# Shaping an antibody Fv against the BH2164 protein

This site on the BH2164 protein from Bacillaceae mixes two kinds of chemistry. One helix presents acidic side chains among nonpolar ones, while neighboring segments add basic residues and exposed backbone. A binder has to cover the nonpolar surface without burying charges that lack a partner.

Target sequence: MNKDFDDKVGYHISVAAHLMRNRHNDYLSTYGLTVAQTKVLSLLARKGDLSQGNLQKKLLIKGSTMNGIIESMLKRELIVKKDNARDKRQKVISLTEKGEELQAILWDNLLAFEEQLMEGFSQEEKQLFLVWIKKVIANLEKGREADGTKATK

Starting Fv: VH: QVQLVQSGAEVKKPGASVKVSCKASGYLFKSSVIHWVRQAPGQGLEWMGRISPYNGETKYAPRLQDRVTMTRDTSTSTVYMELSSLRSEDTAVYYCARDLWFFGRSVVGFQYWGQGTTVTVSS VL: DVVMTQSPLSLPVTLGQPASISCKSSQSLLNDYGRNLLNWFQQRPGQSPRRLIYKADLRSSGVPDRFSGSGSGTDFTLKISRVEAEDVGVYYCMQNLQEPFTFGQGTRLEIK

This is the structural model for those sequences.
Amino acid sequence: MNKDFDDKVGYHISVAAHLMRNRHNDYLSTYGLTVAQTKVLSLLARKGDLSQGNLQKKLLIKGSTMNGIIESMLKRELIVKKDNARDKRQKVISLTEKGEELQAILWDNLLAFEEQLMEGFSQEEKQLFLVWIKKVIANLEKGREADGTKATK
Amino acid sequence: QVQLVQSGAEVKKPGASVKVSCKASGYLFKSSVIHWVRQAPGQGLEWMGRISPYNGETKYAPRLQDRVTMTRDTSTSTVYMELSSLRSEDTAVYYCARDLWFFGRSVVGFQYWGQGTTVTVSS
Amino acid sequence: DVVMTQSPLSLPVTLGQPASISCKSSQSLLNDYGRNLLNWFQQRPGQSPRRLIYKADLRSSGVPDRFSGSGSGTDFTLKISRVEAEDVGVYYCMQNLQEPFTFGQGTRLEIK
């Protein structure tokens, strides 16, 4: 515990975020998943079938890195390449049955982690905490947008 | 990996109710949705509705919504389908089936099915 | 409700020969995410249905590669490249795009 910053909200948010990230990474390693592979699973579950080029753009990574991720996931049978239903000349990436179930595992872990994070909170306390955290986020977004010059005087 | 085991056959009189159980053995993902489908003798398949075992959310086929109720017991990974005001045309085999849903959408379809429960309605 | 129409309703086939079953929907099954939400099930005599194909053309785990699905929008086909004795049963298509989920009438496959 760092006594110099113990009364600062921002310090504690930063510590919590760091701890959460470490726990998430440890969890992914037990399934032999990289963060990149998890992002591909999530994008395909949320956005549907996507071309490899579209995945690359959304992940903001190099083509060689994207190729490696796709090759690895094809070998694990988490994805398949198939014709785009809207344009059969194009190939898209689609989740397999195995890929969908792995996404379900990751979703369950997210929900279980949420329960652990809020352990000891009443339902009312959890709702209030959500309101407070969202206010903090809104203030950060507002400050960035509303940042004019400080009074020059 | 998931097995769905249903309760045994039932014989009922017209006007009664029947409650069929469907228990998942193995881990049931929180994104799972259990559907109920029935099949009258010599007939095709009819979707009756679905329930999320995790949060209890339901949706019923409009033709049955006044008579069907689905519930769950999270501690035993069991869902129930109750059909009231039984008629002879409700004689059927009743199946449960597991689907996965993400973001409010069916993803895998009816991947695993229970063994079926025969319900006979006769006077 | 989405109406699912199968043809033929009865399909006698000689062992080792191909079989083809058509399923037509009253509206497109292609969702906003580029997926055709169409499934094929096999029901052997006295058994529960078994999913063969999902998303119109993806084969379920453990389903032999002689089964294939194709089609998009409103027109879908299940093909069996070489019919075997164990393939006897009733085949159903089902759409899972829009509740209520609906099935075709079924196609009874029999060996001549």

All structures and binding effects described here are computed rather than measured. Binder residues are marked VH or VL, and unmarked residues belong to the target. Numbering runs sequentially along each chain. Each round modifies the working design, the best variant so far, and is compared with it.

## CDR-L1 and CDR-H1

Round 1 introduces VL Arg35→Lys, and computationally this binder compares unfavorably with the starting design. Arginine forms a salt bridge with Asp49, rests against Gly48 and donates a hydrogen bond to the Leu44 backbone. Lysine only lies against Asp49, which suggests that positive charge alone is not enough here. The mutation is dropped.

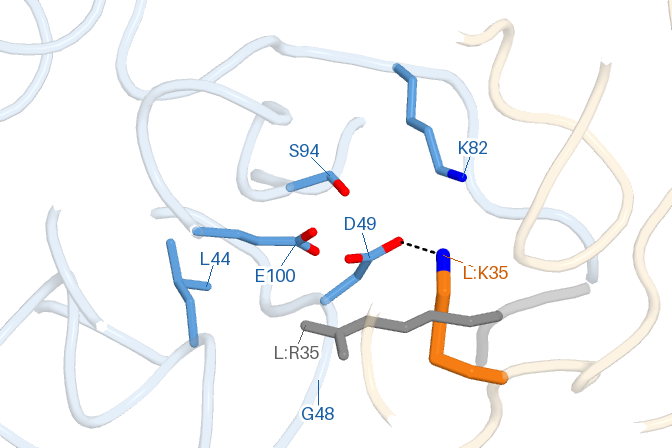
VL Arg35→Lys near Leu44, Gly48 and Asp49, with the old side chain in gray, the new one in orange and target residues in blue. Each close-up shows one of several predicted models, with close polar atoms joined by dashes; the description keeps to bonds found in a majority of the models.

In round 2, the VH Ser31→Phe form is predicted to perform better against the target and becomes the working design. Serine only grazes the helix, whereas the ring lies against Asp108 and Leu111, plausibly burying more surface. The loop's other contacts shift too: VH Leu28 takes over Ala104 and Ile105 from VH Phe29, and VH Lys30 gains a salt bridge with Asp108.

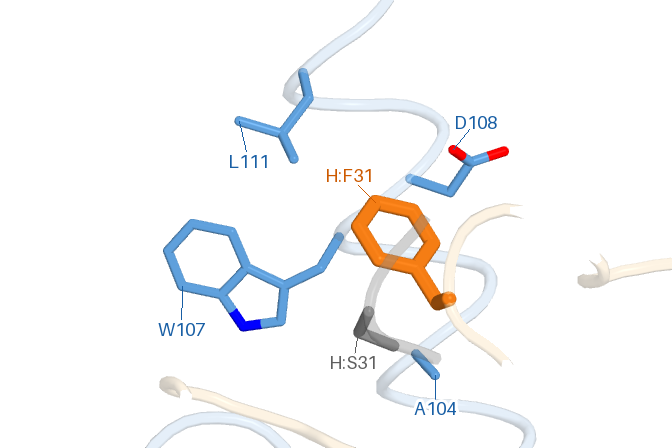
VH Ser31→Phe beside Trp107, Asp108 and Leu111.

## The VL framework and the VH loops

The round 3 variant, VH Phe31→Lys with VL Tyr54→Arg, is expected to bind far more weakly and is discarded. It gives up two rings, the phenylalanine on Asp108 and Leu111 and the tyrosine that covers Thr96 and Glu97 and hydrogen-bonds to the Glu97 backbone. The variant cannot be placed reliably on the target, so its contacts are unknown.

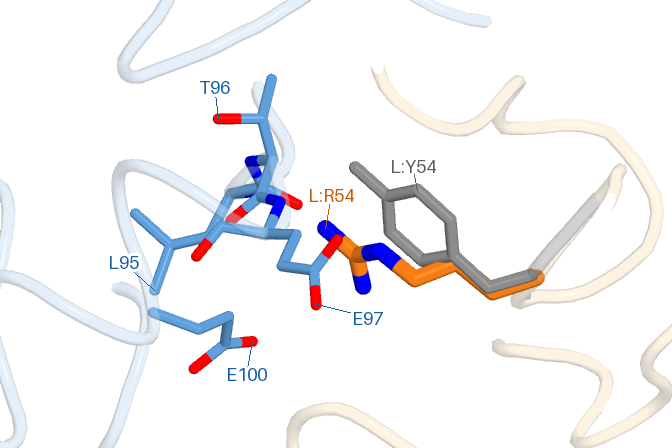
VL Tyr54→Arg, overlaid on the earlier design's pose, near Thr96, Glu97 and Glu100.

Round 4 pairs VH Leu100→Ile with VL Tyr54→Ala, giving a large loss in predicted affinity. In the working design, which stands, the leucine lies along Glu100 and Glu101. Isoleucine changes its branching, and alanine removes the ring over Thr96 and Glu97. Again the binding geometry is uncertain. Both large losses involve VL Tyr54, which implicates it without isolating it.

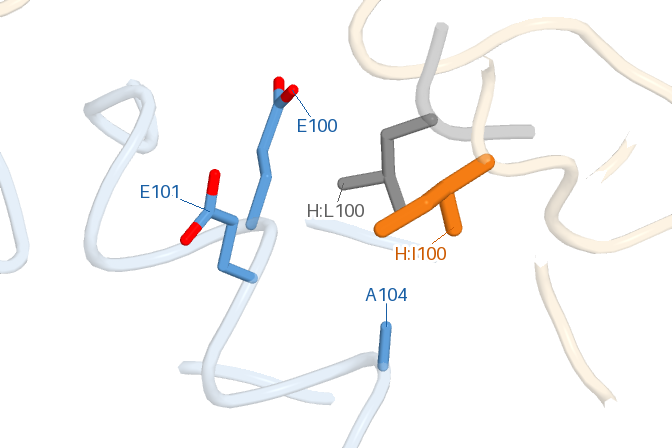
VH Leu100→Ile beside Glu100, Glu101 and Ala104.

## CDR-H3 and its neighboring loops

Taken together, VH Phe103→Tyr, VH Val107→Thr and VL Asp57→Ser appear to disfavor modeled binding in round 5 and are not kept. The VH replacements preserve contact with Arg46 and Glu100, respectively, but serine loses the aspartate's salt bridge to Lys82. Some CDR-H1 packing on the helix also disappears, and either loss could contribute.

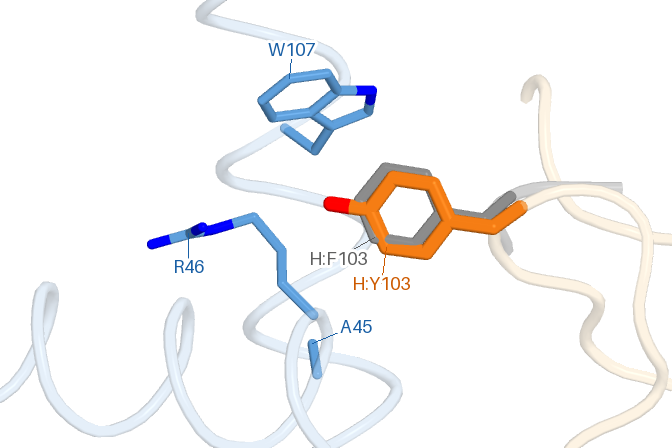
VH Phe103→Tyr near Ala45, Arg46 and Trp107.

In round 6, the binder carrying VH Phe102→Ile and VL Arg35→Gln is computed to bind more favorably, and both mutations carry forward. Isoleucine keeps Gln103 and Ala104 and adds Trp107. Glutamine trades salt bridges with Asp49 and Glu100, and the bond to Leu44, for a hydrogen bond to Asp49. VH Phe103 and VH Arg105 also engage Ala45. A charge at VL position 35 thus seems dispensable, though neither mutation can be credited alone.

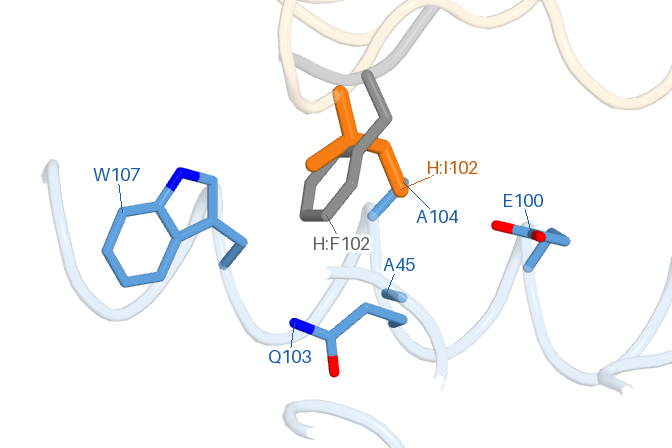
VH Phe102→Ile among Gln103, Ala104 and Trp107.

The VH Phe29→Ser form of round 7 is predicted to perform on a par with the working design, which is retained. Nonpolar contact with Ala104 and Ile105 gives way to a hydrogen bond with Asp108. VH Tyr27 picks up Ile105, while VH Ile102 loses Gln103 and Ala104, so gains and losses may cancel.

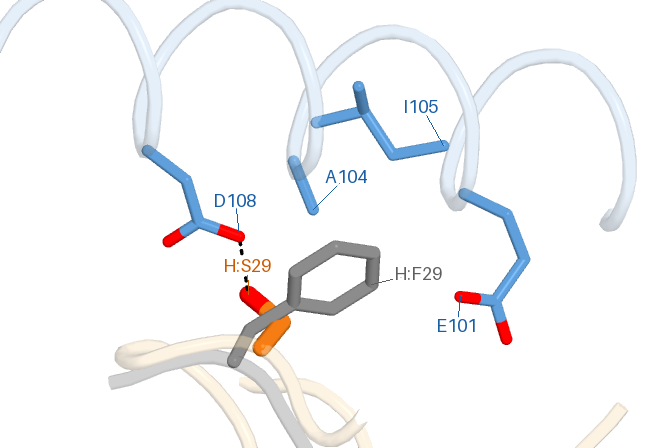
VH Phe29→Ser near Ala104, Ile105 and Asp108.

Round 8 combines VH Phe29→Ser with VH Phe103→Tyr, and binding is expected to match the working design. Serine again bonds to Asp108. Tyrosine holds Ala45 and Arg46 but loses Trp107, and its hydroxyl finds no steady partner on the target. The pair is not adopted.

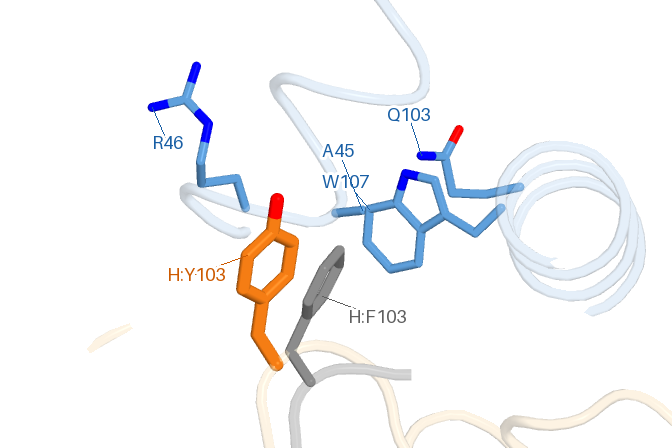
VH Phe103→Tyr with Ala45, Arg46, Gln103 and Trp107.

Round 9, VH Phe110→Leu, brings essentially no change in predicted affinity and is set aside. Neither side chain makes lasting contact with the target, consistent with that result.

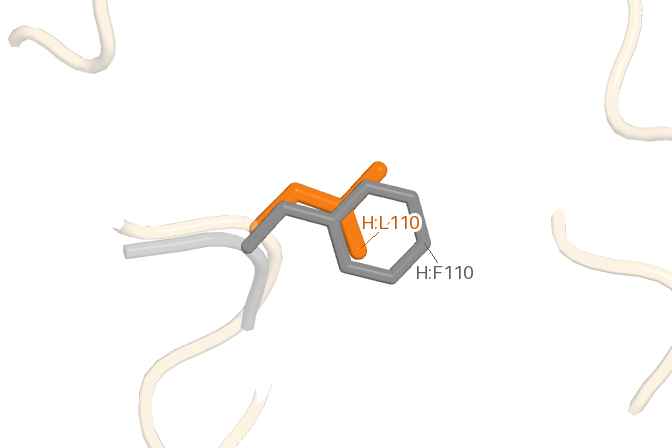
VH Phe110→Leu, with no target residue close enough to be drawn.

## The VL loops and the helix face

As a group, VL Asp32→Thr, VL Tyr33→Arg and VL Leu58→Asn appear to weaken modeled binding in round 10 and are dropped. Threonine, like aspartate, only brushes Arg86. Arginine preserves the tyrosine's contacts from Lys47 to Asp49 and adds a bond to the Arg46 backbone. Asparagine exchanges packing on Val80 for a hydrogen bond to Lys82. Exposed hydrogen bonds compete with water and may not repay the lost nonpolar contact.

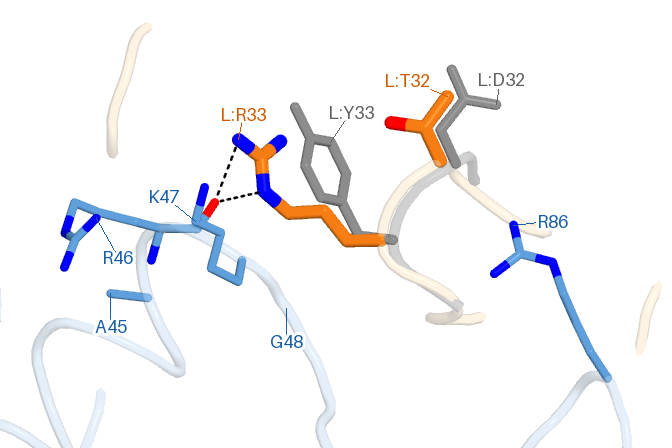
VL Tyr33→Arg and VL Asp32→Thr near Arg46, Lys47, Gly48 and Arg86.

Round 11 introduces VH Phe29→Ser, VH Ile102→Phe and VL Asn36→Leu. Computationally, this binder compares favorably and becomes the working design. Serine leaves Ala104 and Ile105 to bond with Asp108. The restored phenylalanine keeps isoleucine's contacts and extends to Ala45 and Glu100, and leucine settles against Ala85, which asparagine hardly reaches. Because the serine alone is neutral in round 7, the gain plausibly involves the other mutations or the combination.

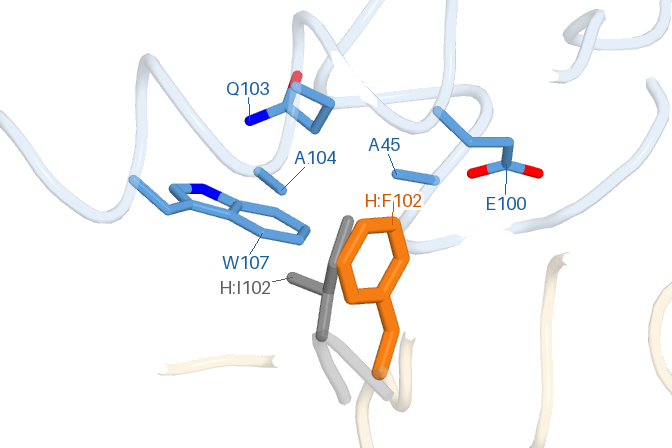
VH Ile102→Phe among Ala45, Glu100, Gln103, Ala104 and Trp107.

In round 12, the form with VL Asp32→Leu, VL Tyr54→Val and VL Leu58→His is predicted to perform worse and is discarded. Leucine loses the backbone hydrogen bond to Arg86, and valine retains none of the tyrosine's hold on Thr96 and Glu97. Histidine leaves Val80 and bonds to Lys82 and Ser94, apparently without making up the difference.

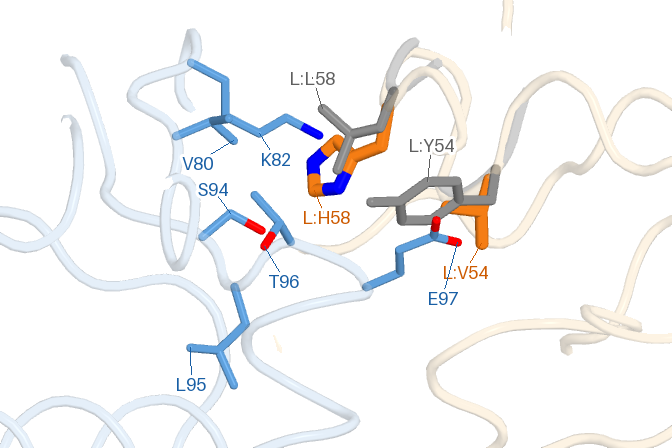
VL Leu58→His and VL Tyr54→Val near Val80, Lys82, Ser94, Thr96 and Glu97.

## Aromatic side chains in the CDRs

The VH Tyr27→Asn variant of round 13 is expected to bind about as well as the working design, which stays unchanged. Tyrosine touches Ile105 and hydrogen-bonds to Asp108, whereas asparagine makes no stable contact. The contacts do not explain why this costs so little.

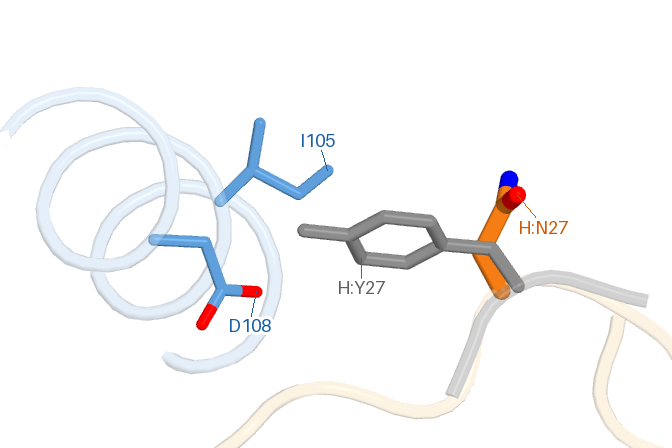
VH Tyr27→Asn beside Ile105 and Asp108.

Round 14 combines VH Leu28→Ile, VH Phe31→Thr and VL Tyr33→Asn, for a loss in predicted affinity, and none is kept. VH position 28 remains marginal, and asparagine preserves the tyrosine's contacts. Threonine keeps Trp107 but loses Leu111, while VH Phe102 and VH Phe103 both lose Trp107. Thinner nonpolar coverage of the helix is a plausible cause.

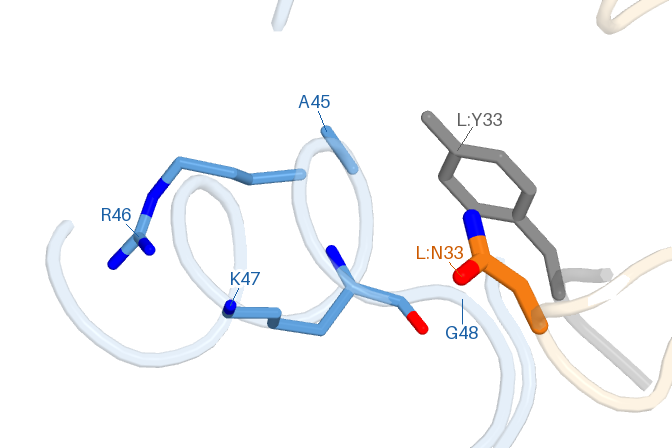
VL Tyr33→Asn near Arg46, Lys47 and Gly48.

Taken on its own in round 15, VH Phe102→Tyr appears neutral for modeled binding, so phenylalanine stays. The ring still meets Ala45 and Trp107, and a new hydrogen bond to Glu100 may offset the packing lost at Gln103 and Ala104.

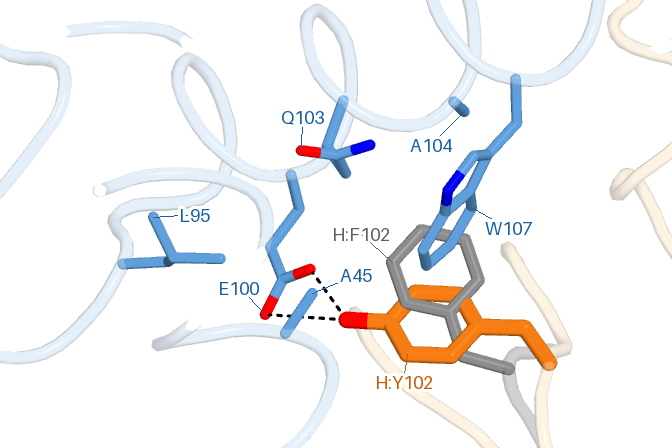
VH Phe102→Tyr among Ala45, Glu100, Gln103 and Trp107.

## Backbone contacts in VL

In round 16, the binder carrying VL Asp32→Pro is computed to bind comparably and is not adopted. Both residues hydrogen-bond to Arg86 through their backbone, so the carboxylate seems unnecessary.

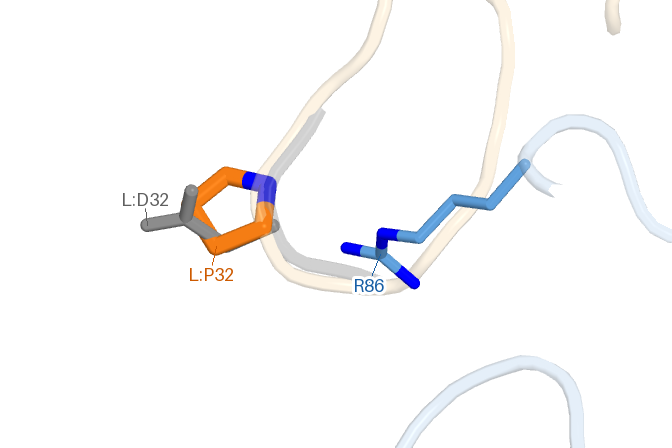
VL Asp32→Pro beside Arg86.

The VL Ser61→Gly form of round 17 is predicted to perform on a par with the working design, which is retained. The backbone hydrogen bond to Glu97 persists without a side chain, probably explaining the tolerance.

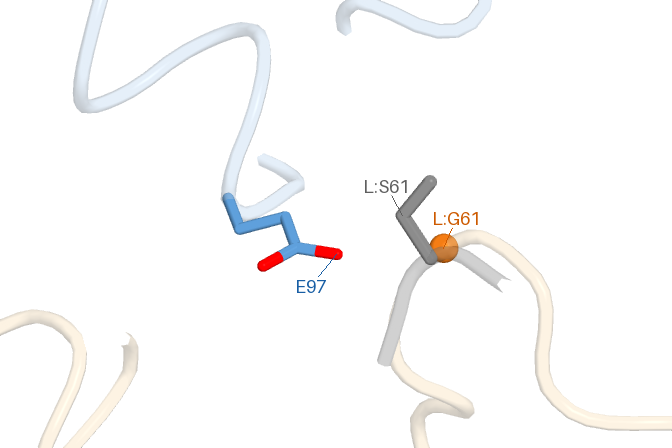
VL Ser61→Gly beside Glu97.

## The whole interface

The best design overall comes from round 11. It differs from the start by VH Phe29→Ser, VH Ser31→Phe, VL Arg35→Gln and VL Asn36→Leu. Its predicted binding is far better than the start's, and its interface is modeled with confidence.

Final Fv: VH: QVQLVQSGAEVKKPGASVKVSCKASGYLSKFSVIHWVRQAPGQGLEWMGRISPYNGETKYAPRLQDRVTMTRDTSTSTVYMELSSLRSEDTAVYYCARDLWFFGRSVVGFQYWGQGTTVTVSS VL: DVVMTQSPLSLPVTLGQPASISCKSSQSLLNDYGQLLLNWFQQRPGQSPRRLIYKADLRSSGVPDRFSGSGSGTDFTLKISRVEAEDVGVYYCMQNLQEPFTFGQGTRLEIK

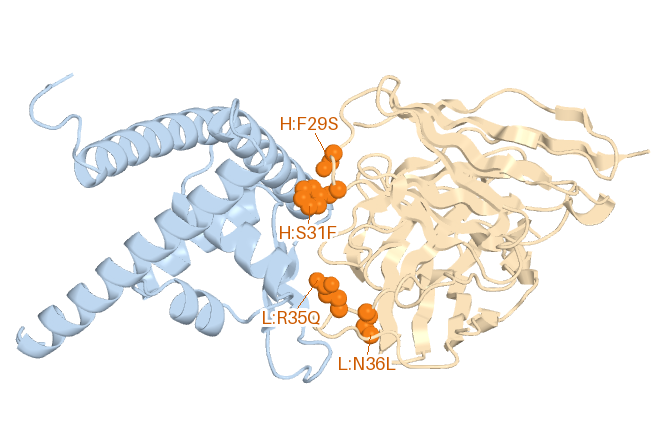
The final complex, with the target in pale blue, the binder in pale orange and side chains that differ from the start as orange spheres.

Along the helix, the predictions favor large nonpolar side chains: VH Phe31 over Trp107 and Leu111, VH Phe103 against Arg46 and Trp107, and phenylalanine or tyrosine at VH position 102, where isoleucine is also accommodated. The acidic residues around this patch have polar partners in the best model. VH Lys30 pairs with Glu115, VH Arg98 with Glu101, VL Arg51 with Glu97 and VL Lys55 with Glu100, though no round tests these pairs.

In VL, the favored combination has tyrosine at position 54 over Thr96 and Glu97, glutamine at 35 facing Asp49, aspartate at 57 facing Lys82, and leucines at 36 and 58 on Ala85 and Val80. Each of these preferences rests on grouped mutations. VH positions 27, 29 and 110 and VL positions 32 and 61 tolerate the single replacements tried.

The predictions argue against lysine at VL position 35, and against combinations that replace VL Tyr54, remove the VH Phe31 ring or trade the packing of VL Leu58 for hydrogen bonds.